Biochemist: What is the target?

Structural biologist: An Asp23/Gls24 family envelope stress response protein from Isachenkonia alkalipeptolytica, or possibly one domain of it. The binder is a nanobody. All structures and binding outcomes here are computational estimates, and none has been measured.

Biochemist: Here are the sequences, each numbered sequentially rather than by an antibody scheme.

Target: MDWRTLMINWKVTNGNVYIYDEVLKAIIAASVEEIKGVAGLSPGFMEEIIEGLGKRNHSKGIKISDKNQQMIIDLYVIIEYGTKIPDLSWEIQQNVKRSMENILNIKTSKVNINIQGVLFPNDSK

Starting nanobody: QVQLVESGGGLVQAGGSLRLSCAASGFTSSILAMYWYRQAPGKEREWVAAITIRNGSPRYADSVKGRFTISRDNAKNTVYLQMNSLKPEDTAVYYCNVALIGGPGGIENYWGQGTQVTVSA

Predicted complex (target, then binder):
């Protein structure tokens, strides 16, 4: 069984390069989680749509889709309290776009930010 | 099941140092942050320090800023609290707390049993 989803197929002089969504998600996750102000990635509410069978598992707070020949990346993040959300959102978008371009040579990705929760530094129940 | 084990408490003279450790295990989801709290006799539990696990960002209560340092060892799922320039008012039971992802947007907190720190004049 092939549980991998092919996301990129580059035709090159000596054959093809195939890049699967798990690789894309790993690169994106690293780019997001390194940013000060990001506490982590959380599953999105889209997971409420029971993943049919098996465990396609891991959204891990990252959804990659193709719409009108444009790669769209939806991120579901938990942020640290006190972070300026517009600034943080801009930084996340820029860092993800840079990583996609530098590592994968992708220049047209859109990055949507969904703030799922807030981590307080001194709160618990 | 999630378990937190604190260690490193003890008796120390004022001006001395101690290093507390908290090792987390038994979790099935990602750790977002780890915290230190303390409770002195006759007082309510108070927050001391926090660290965001993925990016290493520390935060401190004003009463310990400059004296205490929180750090992490992600390979061991362990955080440390280096306590320097200890004062008698730092005497308390120190508790570790971990924040885990509990579902879409949800956060679940778990507590350790605590470790006693006693600072003598």
């Amino acid at each position: 069984m092939d549980w991998r989803t092919l996301m990129i197929n580059w035709k090159v002089t000596n054959g093809n390069v195939y890049i699967y969504d798990e690789v894309l998600k790993a690169i994106i996750a690293a780019s997001v989680e390194e940013i000060k102000g990001v506490a982590g990635l959380s599953p999105g509410f889209m997971e409420e749509i029971i993943e049919g069978l098996g465990k396609r598992n891991h959204s891990k707070g990252i959804k990659i889709s193709d719409k009108n020949q444009q790669m769209i990346i939806d991120l579901y993040v938990i942020i640290e309290y006190g972070t300026k959300i517009p600034d943080l959102s801009w930084e996340i978008q820029q860092n993800v776009k840079r990583s996609m371009e530098n590592i994968l040579n992708i220049k047209t990705s859109k990055v949507n930010i969904n703030i799922q929760g807030v981590l307080f530094p001194n709160d618990s129940k | 099941q999630v378990q937190l084990v604190e260690s490193g408490g003890g008796l120390v003279q004022a001006g001395g140092s101690l290093r507390l450790s908290c090792a987390a295990s038994g979790f099935t989801s990602s750790i977002l942050a780890m915290y230190w709290y303390r409770q002195a006799p006759g007082k309510e539990r108070e927050w001391v320090a926090a660290i965001t696990i993925r990016n290493g960002s520390p935060r401190y209560a004003d009463s310990v800023k400059g004296r205490f340092t929180i750090s992490r060892d992600n390979a061991k799922n362990t955080v440390y609290l280096q306590m320097n320039s200890l004062k008698p008012e730092d005497t308390a039971v120190y508790y570790c707390n971990v924040a885990l992802i509990g579902g879409p947007g949800g956060i679940e907190n778990y507590w350790g049993q605590g470790t006693q720190v006693t600072v003598s004049a």

Where is the site?

Structural biologist: It spans the target's E33 to E48, I78 to T83, and Q116 to S124. The binder's CDR2 faces the acidic E33 and E80, CDR3 reaches the S42 loop, and CDR1 and the framework meet the tail around P121. We compare each mutant with the reference, the best design so far.

Biochemist: What happens with Y35P in CDR1 and G103F in CDR3?

Structural biologist: The mutant scores far below the reference. The binder's Y35 normally hydrogen-bonds to the target's F120 backbone and rests against P121, while the binder's G103 bonds through its backbone to the target's S42. The mutant cannot be placed reliably. Proline removes the ring and hydroxyl, and phenylalanine may crowd the loop.

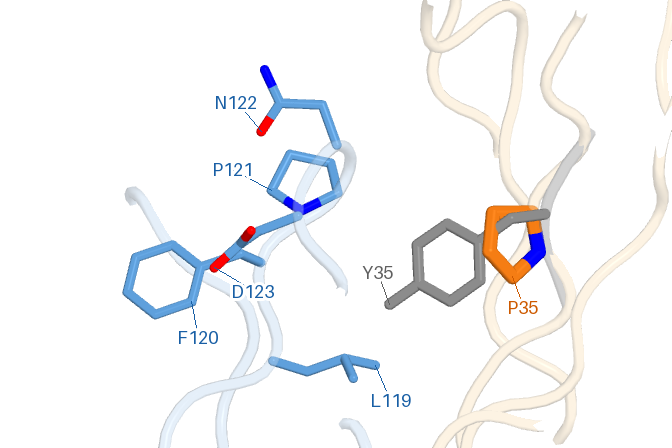
Y35P laid onto the earlier pose near target F120 and P121, with the old side chain gray, the new one orange and target residues blue. Here and below, any dashes link polar atoms that lie close in one sampled model; the text counts only contacts that most of the models share.

Biochemist: And Y35F with G103P?

Structural biologist: Predicted affinity falls, and the pose is again uncertain. Phenylalanine keeps the ring but lacks the hydroxyl to bond with the target's F120. Proline stiffens CDR3 and has no backbone NH, which could disturb the bond to the target's S42. Either might be responsible.

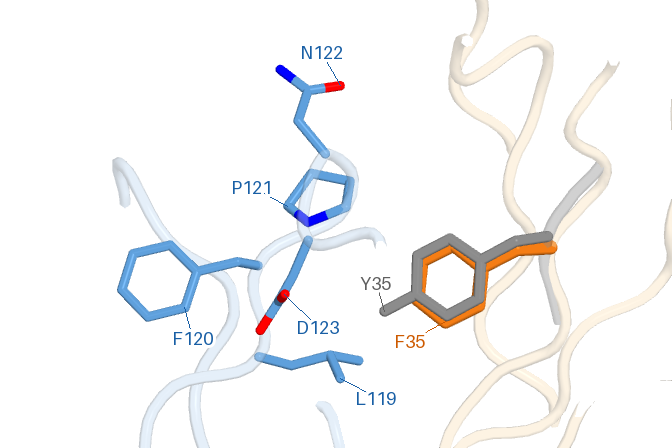
Y35F beside target L119 through D123.

Biochemist: What about A50L and T52V in CDR2?

Structural biologist: That is a large predicted gain, and the mutant becomes the reference. The binder's A50 had no consistent contact, whereas leucine reaches the target's P121. Valine stays against the target's A39 and E80, giving up threonine's hydrogen bond to E80. The binder's Y37 also gains a bond to the target's D123 backbone. Better nonpolar packing is a plausible reason, though the mutations share the credit.

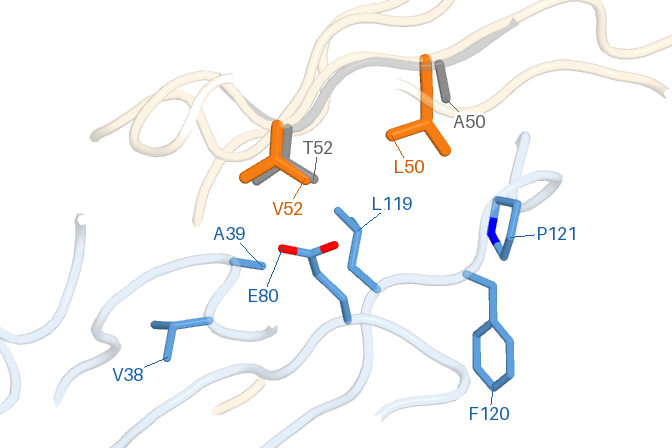
A50L and T52V with target A39, E80 and P121.

Biochemist: Suppose we add V52N in CDR2 and P104N in CDR3.

Structural biologist: The pair is expected to hurt badly. In the reference, the binder's V52 covers the target's A39 and E80, and its P104 lies against the target's G44, F45 and E48. No dependable pose emerges for the mutant. Asparagine is costly to pull out of water, so it may suit neither spot.

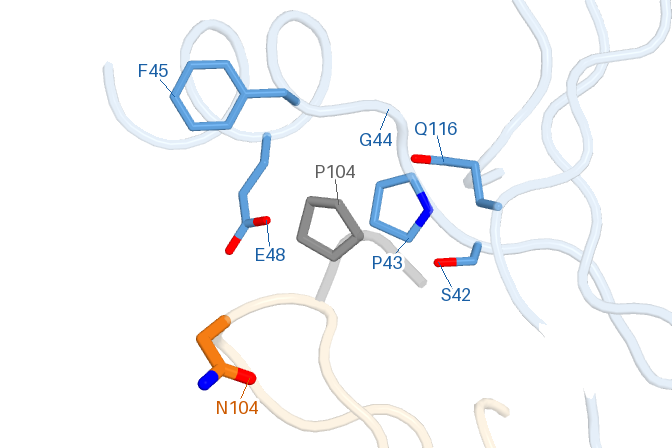
P104N laid onto the earlier pose near target G44, F45 and E48.

Biochemist: How do N55D and S57E in CDR2 fare?

Structural biologist: They are computed to be strongly unfavorable. The binder's N55 hydrogen-bonds to the target's E80 and the backbone of I35 and V38, while the binder's S57 only grazes the target's K36 and E80. The mutant's pose is unresolved, but aspartate cannot donate bonds as the amide does, and both mutations bring negative charge toward an acidic patch.

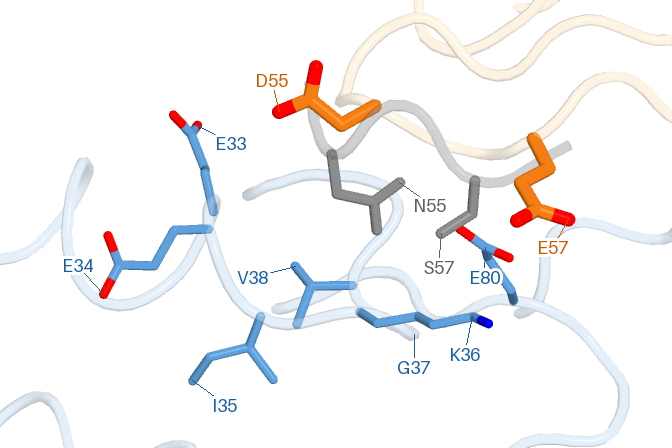
N55D and S57E near target I35, K36, V38 and E80.

Biochemist: What if Y35F is paired with P104S?

Structural biologist: Predicted affinity falls sharply, with no trustworthy placement. The binder loses the hydroxyl that bonds to the target's F120, along with the proline ring that meets the target's F45. Serine is more polar and flexible, so it may both loosen CDR3 and cover less of that surface.

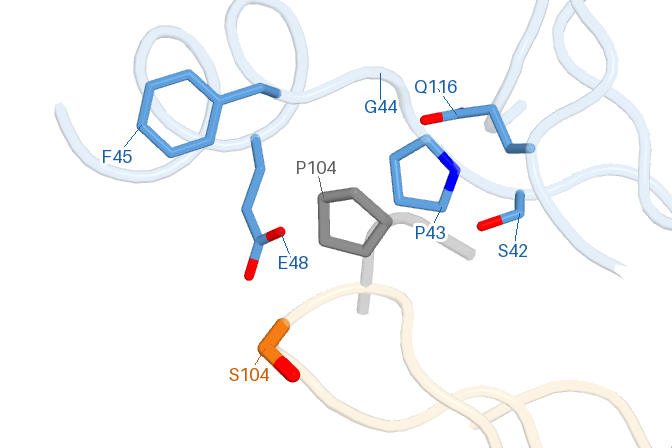
P104S laid onto the earlier pose near target G44, F45 and E48.

Biochemist: And V52T with R54V, both in CDR2?

Structural biologist: This mutant scores below the reference. The binder's V54 still touches the target's E33 but cannot form arginine's salt bridge. Its T52 keeps contact with the target's E80 and loses A39. The binder's N55 also loses its bond to E80 and its contact with the target's E34, so the cost may be spread across the loop.

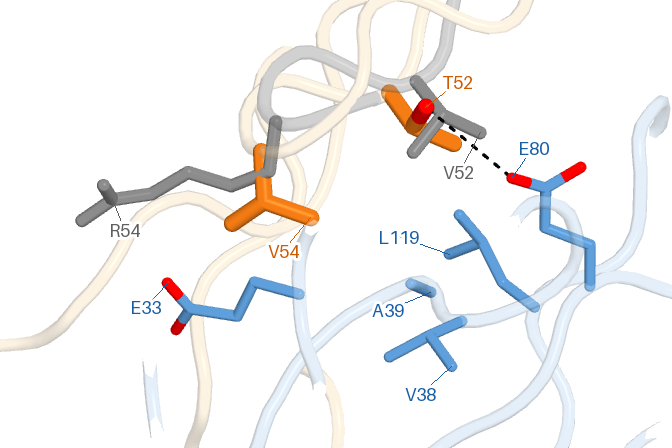
V52T and R54V with target E33, A39 and E80.

Biochemist: What do L32Q in CDR1 and L50T in CDR2 do?

Structural biologist: They give a large predicted loss. These binder leucines sit against the target's I78 and P121, respectively. The mutant has no settled pose, but polar replacements are probably poor partners for those hydrocarbon side chains, and threonine also has less reach.

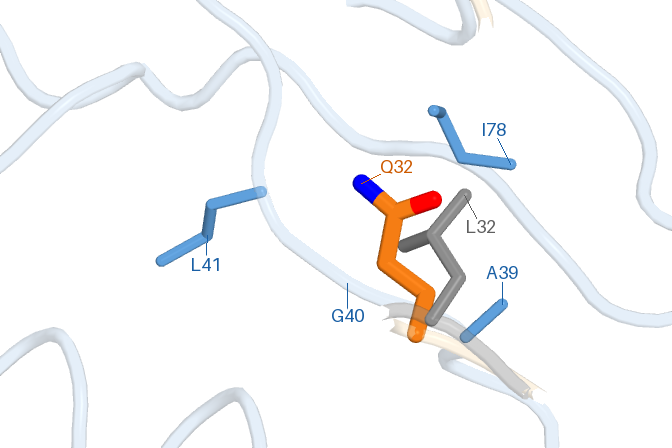
L32Q laid onto the earlier pose near target A39 and I78.

Biochemist: How about S57D in CDR2 with N109K in CDR3?

Structural biologist: Predicted affinity rises, making this the reference, with A50L and T52V retained. The binder's D57 contacts the target's K36 and E80 more fully than serine did, despite sharing E80's charge. Position 109 trades contact with the target's K125 for a hydrogen bond to the D123 backbone. The binder's Y35 gains contact with the target's L119, and its G105 bonds to the target's Q116, although its W47 loses a bond to the target's P121. These additions may outweigh the costs, but neither mutation is isolated.

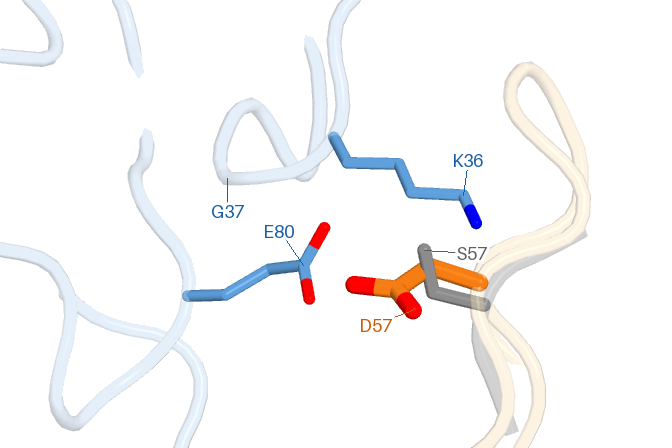
S57D beside target K36, G37 and E80.

Biochemist: What comes of N55H and D57E in CDR2?

Structural biologist: They are expected to hurt. The binder's E57 forms a salt bridge with the target's K36, and its H55 keeps the bonds to the target's V38 and E80. However, the bond to the target's I35 goes, as do the binder's G105 and Y37 contacts with the target's Q116 and S124, respectively. The salt bridge apparently does not compensate.

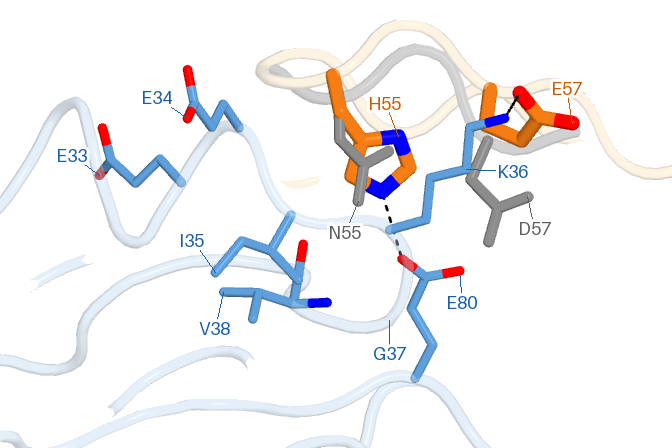
N55H and D57E with target I35, K36, V38 and E80.

Biochemist: And two prolines, L50P in CDR2 and A99P in CDR3?

Structural biologist: The mutant scores well below the reference and cannot be positioned with confidence. The binder's L50 had met the target's P121, while its A99 only brushed the target's L119. Besides removing leucine's reach, the prolines may distort the strands supporting these loops.

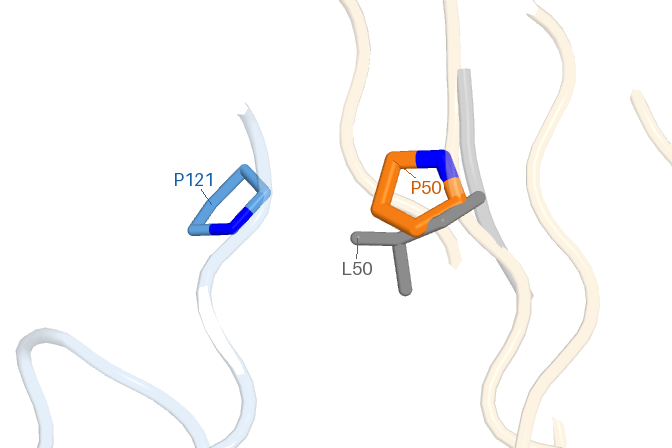
L50P laid onto the earlier pose beside target P121.

Biochemist: What about R59N in CDR2 and G105N in CDR3?

Structural biologist: The predicted loss is large. The binder's R59 had a salt bridge to the target's E80 and a bond to the Y81 backbone, but asparagine hardly reaches E80. Replacing the binder's G105 removes backbone bonds to the target's S42 and Q116, perhaps because the turn needs glycine's flexibility. The binder's Y35 and N55 lose contacts too, and a new salt bridge from its D57 to the target's K36 brings no rescue.

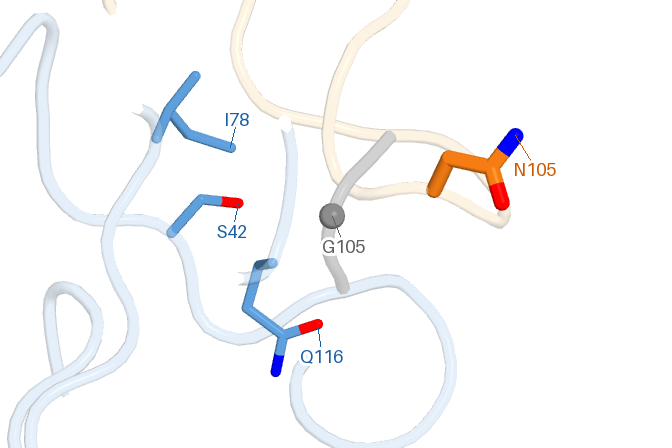
G105N near target S42, I78 and Q116.

Biochemist: How does Y35F do alongside D57E?

Structural biologist: It is computed to be unfavorable. The binder's F35 keeps the target's L119 but loses P121 and the bond to F120. Its E57 bonds to the target's G37 backbone yet remains near E80's negative charge, and its N55 loses the bond to E80. Every mutant with Y35F scores below its reference, suggesting the hydroxyl matters, though each carries another mutation.

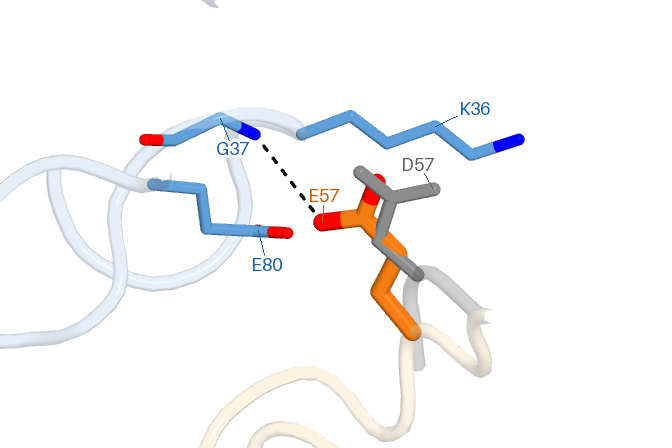
D57E beside target K36, G37 and E80.

Biochemist: And L32G in CDR1 with D57F in CDR2?

Structural biologist: Predicted affinity falls steeply, and the binding arrangement is unclear. Glycine leaves no side chain to cover the target's I78. Phenylalanine puts a bulky nonpolar ring where aspartate met the target's charged K36 and E80, which may add to the cost.

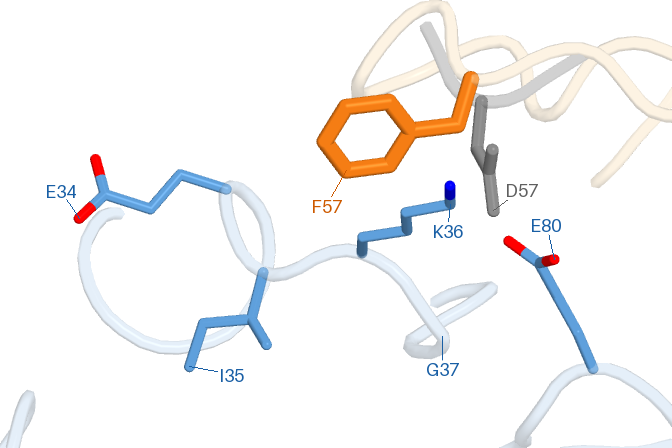
D57F near target K36 and E80.

Biochemist: What happens with Y35E in CDR1 and N55R in CDR2?

Structural biologist: That is a heavy predicted loss, without a reliable pose. Glutamate puts charge where the binder's tyrosine lay against the target's L119 and P121. Arginine might seem suited to the target's E80, but it may be too long to reproduce asparagine's bonds to the target's I35 and V38.

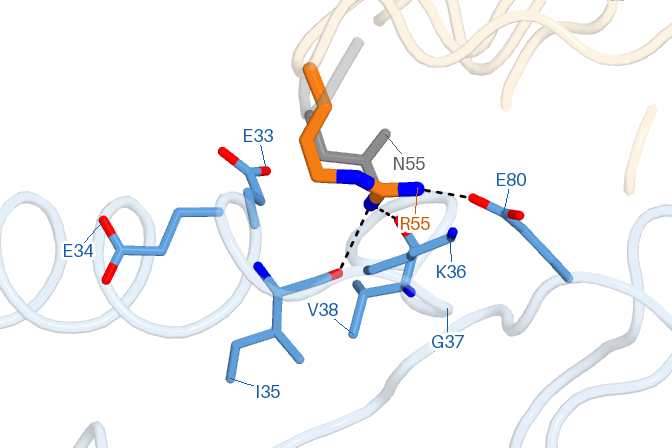
N55R near target I35, V38 and E80.

Biochemist: And V52T with D57Y in CDR2?

Structural biologist: The mutant scores below the reference. The binder's T52 regains its hydrogen bond to the target's E80, and its Y57 touches the target's K36 without the like-charge clash. Yet the binder's N55 loses its own bond to E80, and its G105 loses the bond to the target's Q116. Gaining one bond may come at the expense of others.

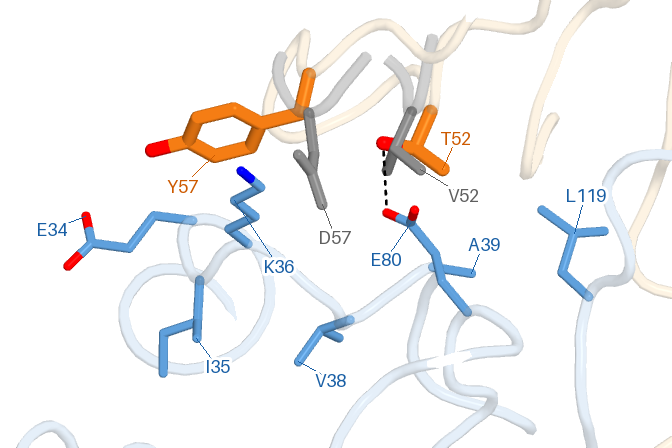
V52T and D57Y with target K36, A39 and E80.

Biochemist: Which design is best overall?

Structural biologist: The one carrying A50L, T52V, S57D and N109K. It scores far above the start, although its predicted interface is only moderately confident.

Final nanobody: QVQLVESGGGLVQAGGSLRLSCAASGFTSSILAMYWYRQAPGKEREWVALIVIRNGDPRYADSVKGRFTISRDNAKNTVYLQMNSLKPEDTAVYYCNVALIGGPGGIEKYWGQGTQVTVSA

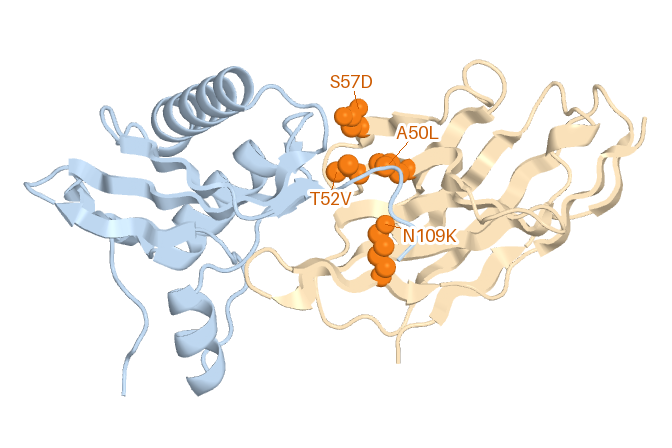
The final complex, with the target pale blue, the binder pale orange and side chains that differ from the start as orange spheres.

Biochemist: So what does this target want from a binder?

Structural biologist: The predictions favor nonpolar side chains at binder positions 32, 50 and 52, covering the target's I78, P121 and A39, and a tyrosine at 35 that both packs and bonds to the target's F120 backbone. The target's E33 and E80 suit the binder's R54 and R59, with N55 as a compact hydrogen-bonding partner. In CDR3, they favor G103, P104 and G105 against the target's S42 loop. The binder's D57 and K109 are favored as a pair.

They argue against polar replacements at the nonpolar contacts, new prolines, rings at binder position 57, and changes that gain a salt bridge while disrupting the surrounding hydrogen bonds. Since all mutations come in pairs, each single-position preference remains an inference.